Client: My target is a DUF86 domain-containing protein: MVDKEKLAKYIRDLELYLNQIAELQKSDKQEFLRNWKVYDLAERKLHLVLETYLSIGEMVISEFGFRKPEKYSDIPRILCDNQIIPKDLSEKLIELAKFRNVLVHEYLYLDHERVYEHLQKDSFTVHEFLNCIKEFVREKE
The starting design is a 77-residue minibinder: QDEDDDDDDEREARKRARIREARRKLERRIRRIRKRNGGGPTKQELARIMYDIMMEFDDNLEEEDYDEFKRILLRAQ

Computed backbone of the complex, before any changes:
Amino acid sequence: MVDKEKLAKYIRDLELYLNQIAELQKSDKQEFLRNWKVYDLAERKLHLVLETYLSIGEMVISEFGFRKPEKYSDIPRILCDNQIIPKDLSEKLIELAKFRNVLVHEYLYLDHERVYEHLQKDSFTVHEFLNCIKEFVREKE
Amino acid sequence: QDEDDDDDDEREARKRARIREARRKLERRIRRIRKRNGGGPTKQELARIMYDIMMEFDDNLEEEDYDEFKRILLRAQ
């Protein structure tokens, strides 16, 4: 089915981006803050990770006929309401949707310390999301 | 449909109220920084303020609201 193949592609893409994030996580904080090539790449990869997780969530919502999200932060709320992700994971994913907004808008200055914190922390949250999605999809097969 | 219009109006009013409060908090924070620094915020302080504002909102700020916060920060420099 077209939707199942599209979902599988997005999951593979997200896993690729998470592997790339893992390479960037090797920089310590001072090295990261001094190296624009590293923090610019981290910003781009974090943005791709966040966009892809939200797209996967939206595809699941659409495929299973759940209520339509009005904003990005609704996506984890709806998944939680439908028992796909636990509440504590949903709260973390909502914070990631807000961080995606930080990365999308043109800011005069970006807080690279906060970007480093997200770089080190967000991949774990997104891996938990992926595990929940894969388990949910497997159960529906 | 009339209920949808009323809900949209209430949602917009709450959003505008949150934006006004965020603006007031921003201006207070800038005043505290000026007193502490003896001058305007540093680039790092401006970046942190913008991050904090953006993390407060889960309904994507409209470009007009974003531009207003940005203008306030630029004037504080």
How does it sit?

Consultant: All structures and outcomes here are computed predictions, untested by experiment. The binder's second helix lays Y51, M54 and M55 around target V102, with A47 against target Y109, L110 and D111. In the following loop, D58 pairs with target K71 and R77, while Y66 on the third helix meets target H105.

Client: Is R48K+Y51Q+Y66L better, worse or the same for binding?

Consultant: Far worse, as predicted, with no reliable pose. Originally, R48 pairs with target D111 and E113, Y51 hydrogen-bonds to target H118, and Y66 to the target backbone. Losing the aromatic rings may matter, but no substitution is isolated.

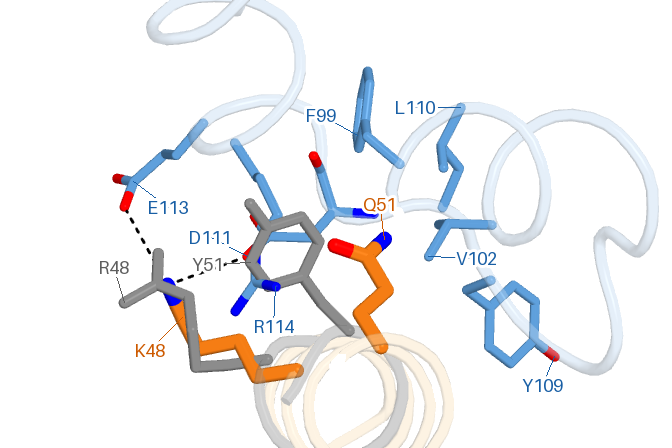
Y51Q+R48K near target F99, D111 and R114, with old side chains gray, new ones orange and target residues blue. These views use one predicted model apiece and draw its polar contacts as dashes; the discussion ignores those that don't recur across predictions.

Client: Verdict on R11Q+M55F?

Consultant: Predicted to be very detrimental, leaving the binder's placement uncertain. R11, on the first helix, has no steady contact to lose, whereas M55 nestles among target E95, K98, F99 and V102. A rigid ring may fit there less well than flexible methionine.

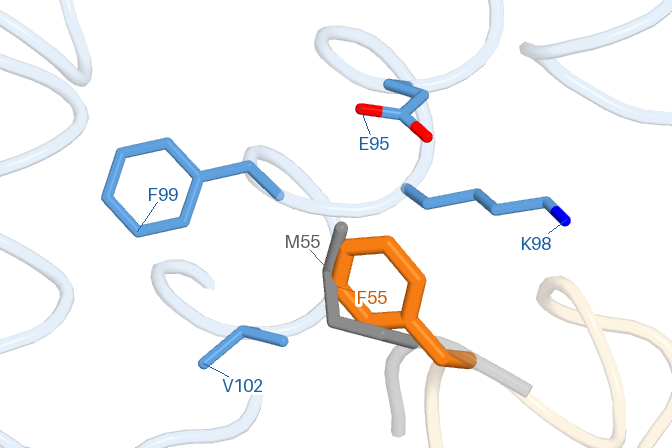
M55F among target E95, K98, F99 and V102.

Client: What does K43R+R48S+D58N do to affinity?

Consultant: Predicted affinity holds steady, so the start remains the baseline. The salt bridges of R48 and D58 disappear, but the pose shifts: R43 bonds to the backbone of target L108, and binder D52 and D59 pair with target R114 and R77 respectively, perhaps compensating.

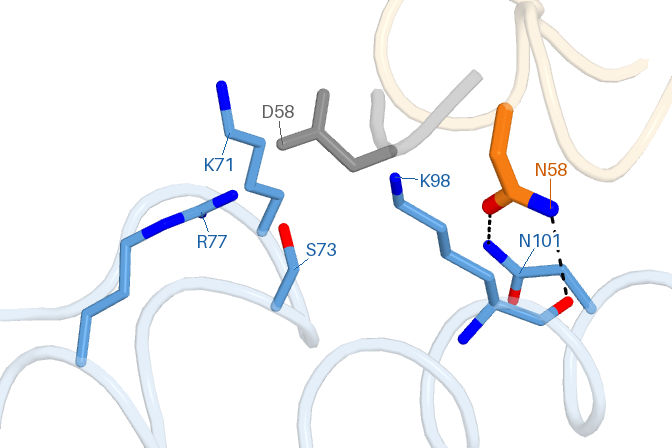
D58N near target K71, R77, K98 and N101.

Client: How does A47I+F57M affect the bound state?

Consultant: The modelled bound state is destabilised. I47 loses alanine's contact with target L110, while loop residue 57 still only grazes the target. A branched side chain may be too bulky at 47.

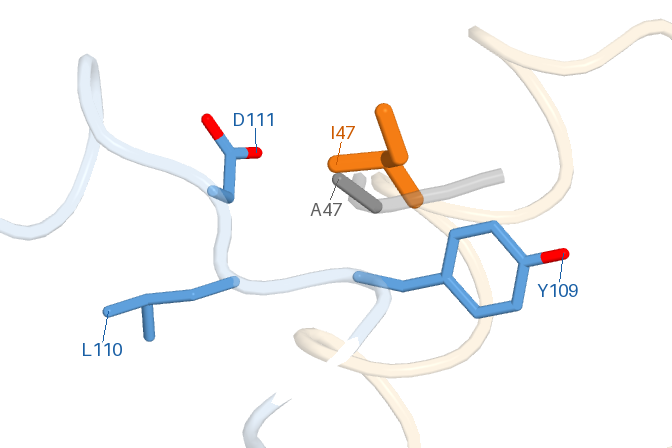
A47I beside target Y109, L110 and D111.

Client: Is F57L+Y66F better or worse than the baseline?

Consultant: Better in the prediction, and it becomes the baseline. Without the hydroxyl, F66 gives up hydrogen bonds to the target backbone at E106 and Y107, but rests against target N101, V104, H105 and Y107. Broader packing may outweigh those bonds, though L57, which merely brushes the target, could contribute. Binder R11 also gains a salt bridge to target E70.

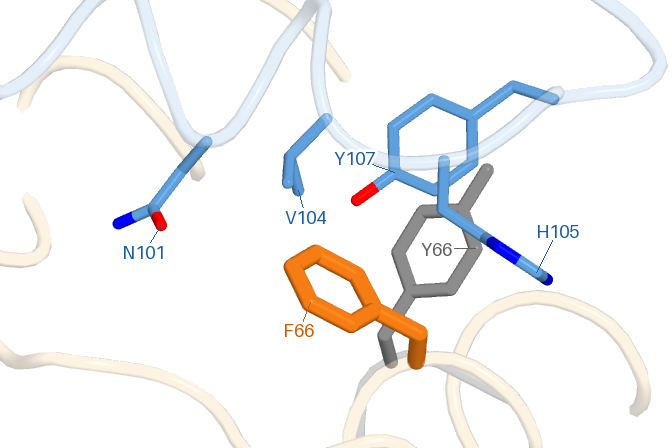
Y66F near target N101, V104, H105 and Y107, with the old binder overlaid on the new pose.

Client: Your verdict on R48S+I53V?

Consultant: Neutral by prediction, and not kept. Position 53 stays off the interface. Serine drops the salt bridges to target D111 and E113, but also removes a positive charge beside target R114, which now pairs with binder D52. These effects may cancel.

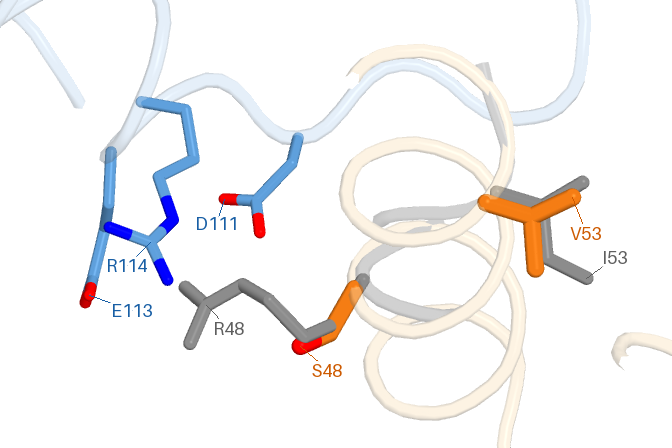
R48S+I53V with target D111, E113 and R114.

Client: What happens to affinity with A47Q+M55E?

Consultant: Predicted affinity falls sharply, and no dependable pose emerges. Both substitutions put polar groups where nonpolar side chains pack, and glutamate at 55 might also repel target E95.

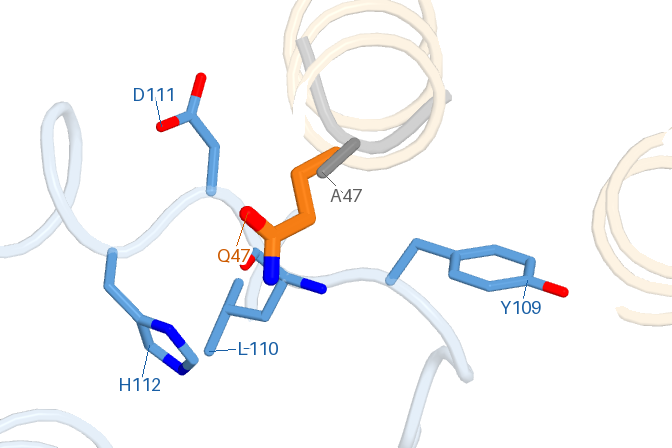
A47Q near target Y109, L110 and D111, with the variant overlaid on the earlier pose.

Client: How would you characterise the bound state with M50N+D58N+K70R?

Consultant: Destabilised, as modelled. N50 lets go of target Y107, which R70 picks up. N58 trades salt bridges with target K71 and R77 for a bond to the backbone of target K98, possibly a poor exchange.

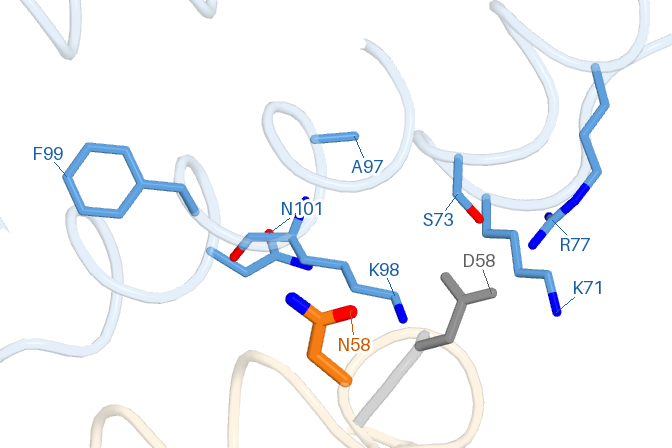
D58N among target K71, S73, R77 and K98.

Client: Does K43R+M50N+K70R bind better, worse or the same?

Consultant: It is predicted to bind better, and becomes the baseline. R43 keeps lysine's contact with target Y109. R70, where lysine only skims the target, again takes over target Y107 from position 50. The previous design shares M50N+K70R, so the difference lies in retaining D58, adding R43, or both.

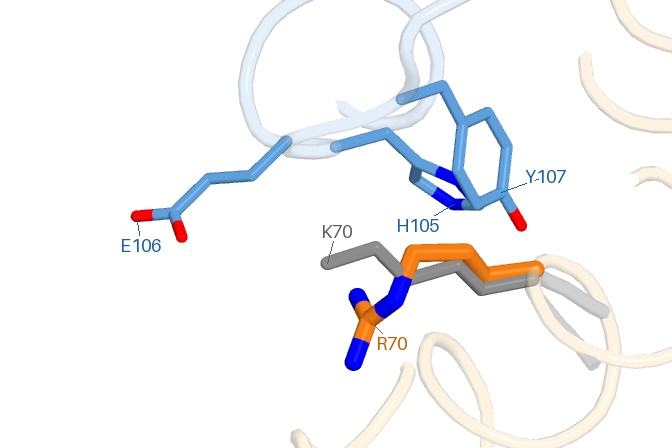
K70R beside target H105, E106 and Y107.

Client: Verdict on M55R+L61M+R70F?

Consultant: Strongly detrimental in the prediction. R55 gains a salt bridge to target E95 but loses target F99, M61 loosens from target N101, and F70 lies against target Y107 and L108. The charge pair may be a poor replacement for methionine's nonpolar packing.

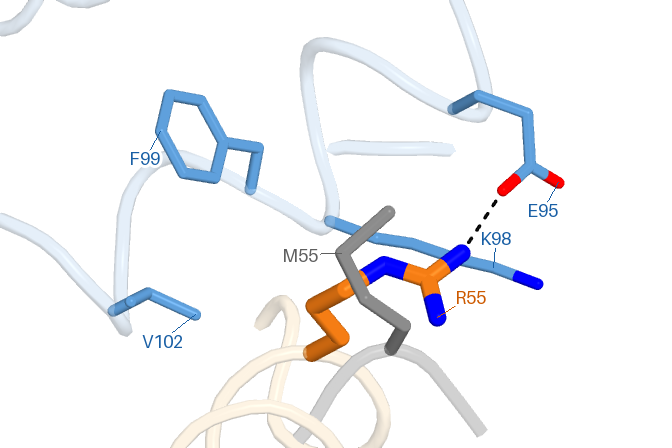
M55R among target E95, K98, F99 and V102.

Client: What does A47I+N50V+F66I do to affinity?

Consultant: It greatly lowers predicted affinity. I47 again misses target L110, V50 finds no stable partner, and I66 loses the ring's contact with target N101. That suggests a small residue suits 47 and an aromatic one suits 66.

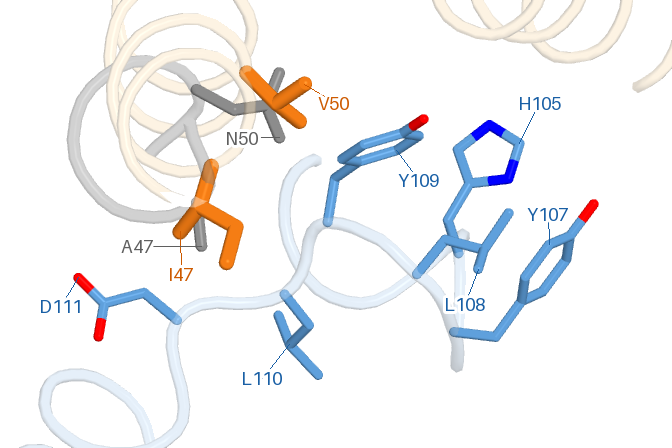
A47I+N50V near target Y107, Y109, L110 and D111.

Client: What is the impact of M54S+D58N on the bound state?

Consultant: The computed complex is greatly destabilised. M54 packs against target N101 and V102, whereas short, polar serine scarcely reaches the valine. N58 again forfeits the salt bridges, so either substitution could be responsible.

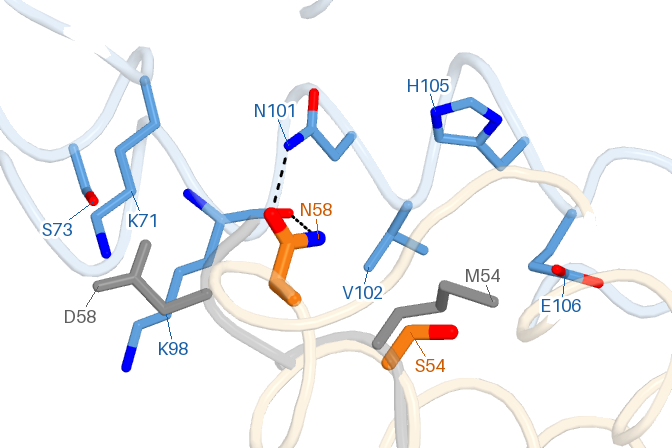
D58N+M54S near target K71, N101 and V102.

Client: Is R20K+D58N better, worse or the same?

Consultant: Far worse, by prediction. Position 20 has no lasting target contact either way, which points to D58N. Binder D59 picks up target R77, but apparently cannot replace D58 in this baseline.

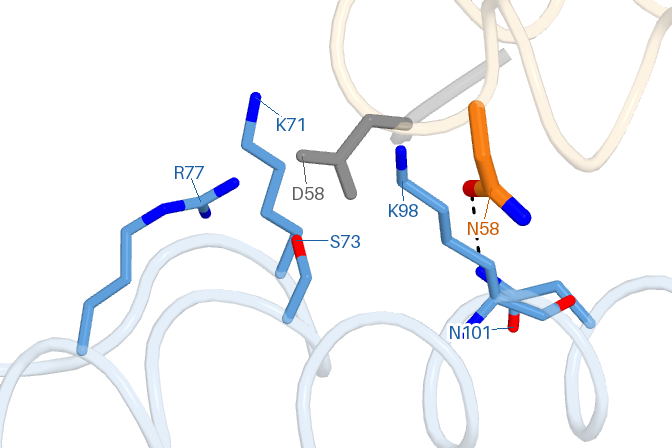
D58N beside target K71, S73 and R77.

Client: And the verdict on R11M+D58Y+N60P?

Consultant: Highly detrimental, as computed. M11 loses the salt bridge to target E70, Y58 offers packing in place of charge pairing, and P60 loses asparagine's hold on target K71 and Y72. Proline may also constrain the loop.

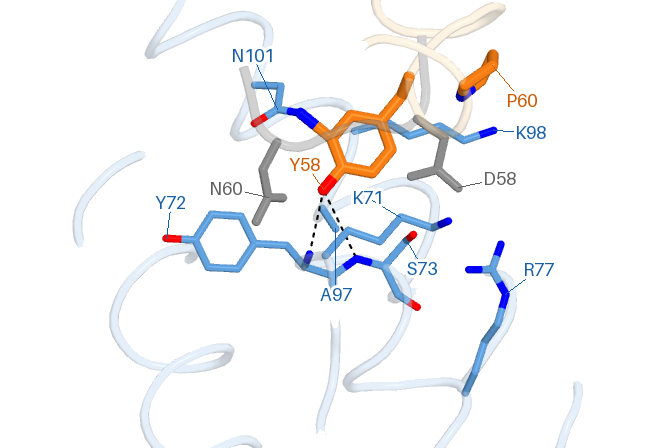
D58Y+N60P near target K71, Y72, S73 and R77.

Client: How does affinity respond to Y51H+M55F+Q77L?

Consultant: It is expected to drop steeply, and the pose shifts. The shorter H51 hydrogen-bonds to target R114 instead of H118, and neither H51 nor F55 retains target F99. At the binder's tip, L77 cannot make glutamine's hydrogen bond to target Y109.

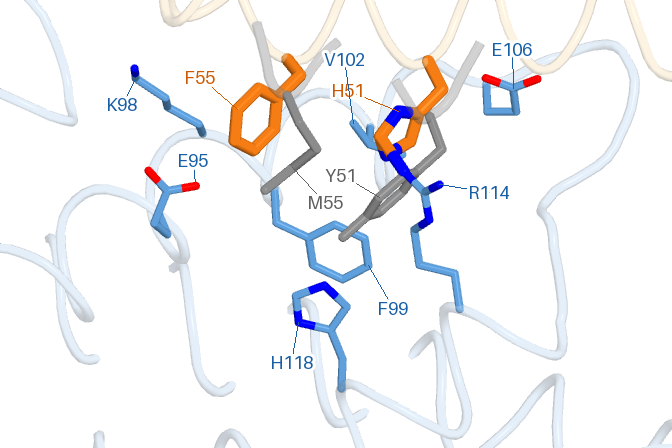
Y51H+M55F among target F99, V102, R114 and H118.

Client: How does the bound state fare with D58E+D59S+R70I?

Consultant: It is strongly destabilised in the model. E58 keeps the charge yet hardly reaches target R77, S59 loses a backbone hydrogen bond to target N101, and I70 still meets target Y107. Side-chain length may therefore matter at 58 as well as charge.

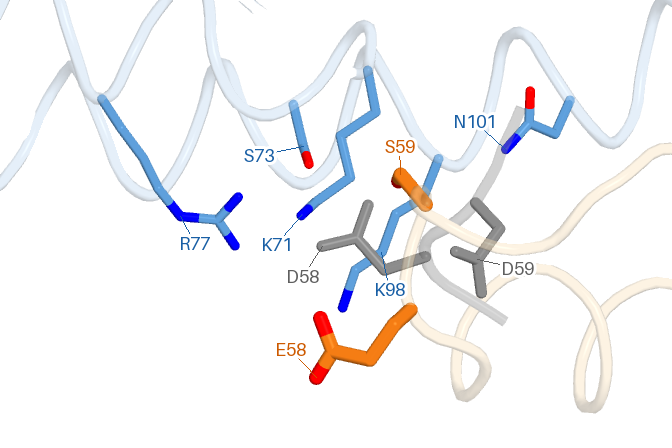
D58E+D59S near target K71, R77 and N101.

Client: Is Q1S+D58N better or worse than the baseline?

Consultant: Predicted binding is far worse. Neither residue at position 1 holds the target, while N58 again leaves target K71, S73 and R77. The lost charge is the likeliest cause.

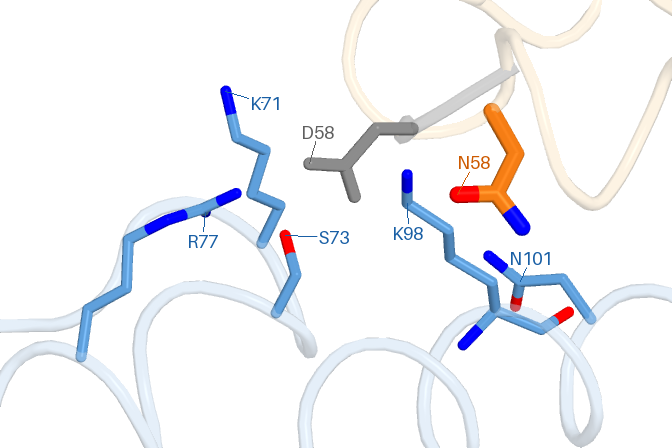
D58N with target K71, S73, R77, K98 and N101.

Client: Which design comes out best overall?

Consultant: The one carrying K43R+M50N+F57L+Y66F+K70R, predicted to be far better than the start, with a confidently modelled interface: QDEDDDDDDEREARKRARIREARRKLERRIRRIRKRNGGGPTRQELARINYDIMMELDDNLEEEDFDEFRRILLRAQ

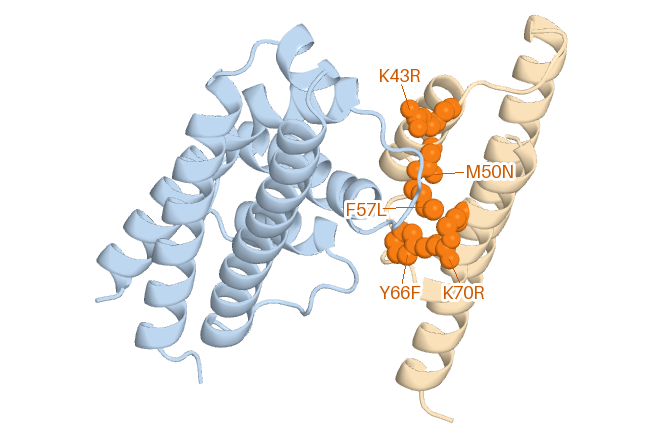
The final complex, with the target pale blue, the binder pale orange and side chains that differ from the start as orange spheres.

Client: So what does this target want from a binder?

Consultant: The predictions favor a helix with small A47 against target L110, and Y51, M54 and M55 covering the patch around target F99 and V102. They favor phenylalanine at 66 beside target V104 and H105, and arginines at 43 and 70 against target Y109 and Y107. In the loop, they favor short, negative D58 facing target K71 and R77. Position 48 appears more forgiving.

Designs fare poorly with bulk at 47, smaller residues at 51 or 54, a ring or charge at 55, or no ring at 66. Replacing D58 is tolerated only in a shifted pose alongside K43R+R48S. Since the substitutions come in groups, each of these preferences is an inference.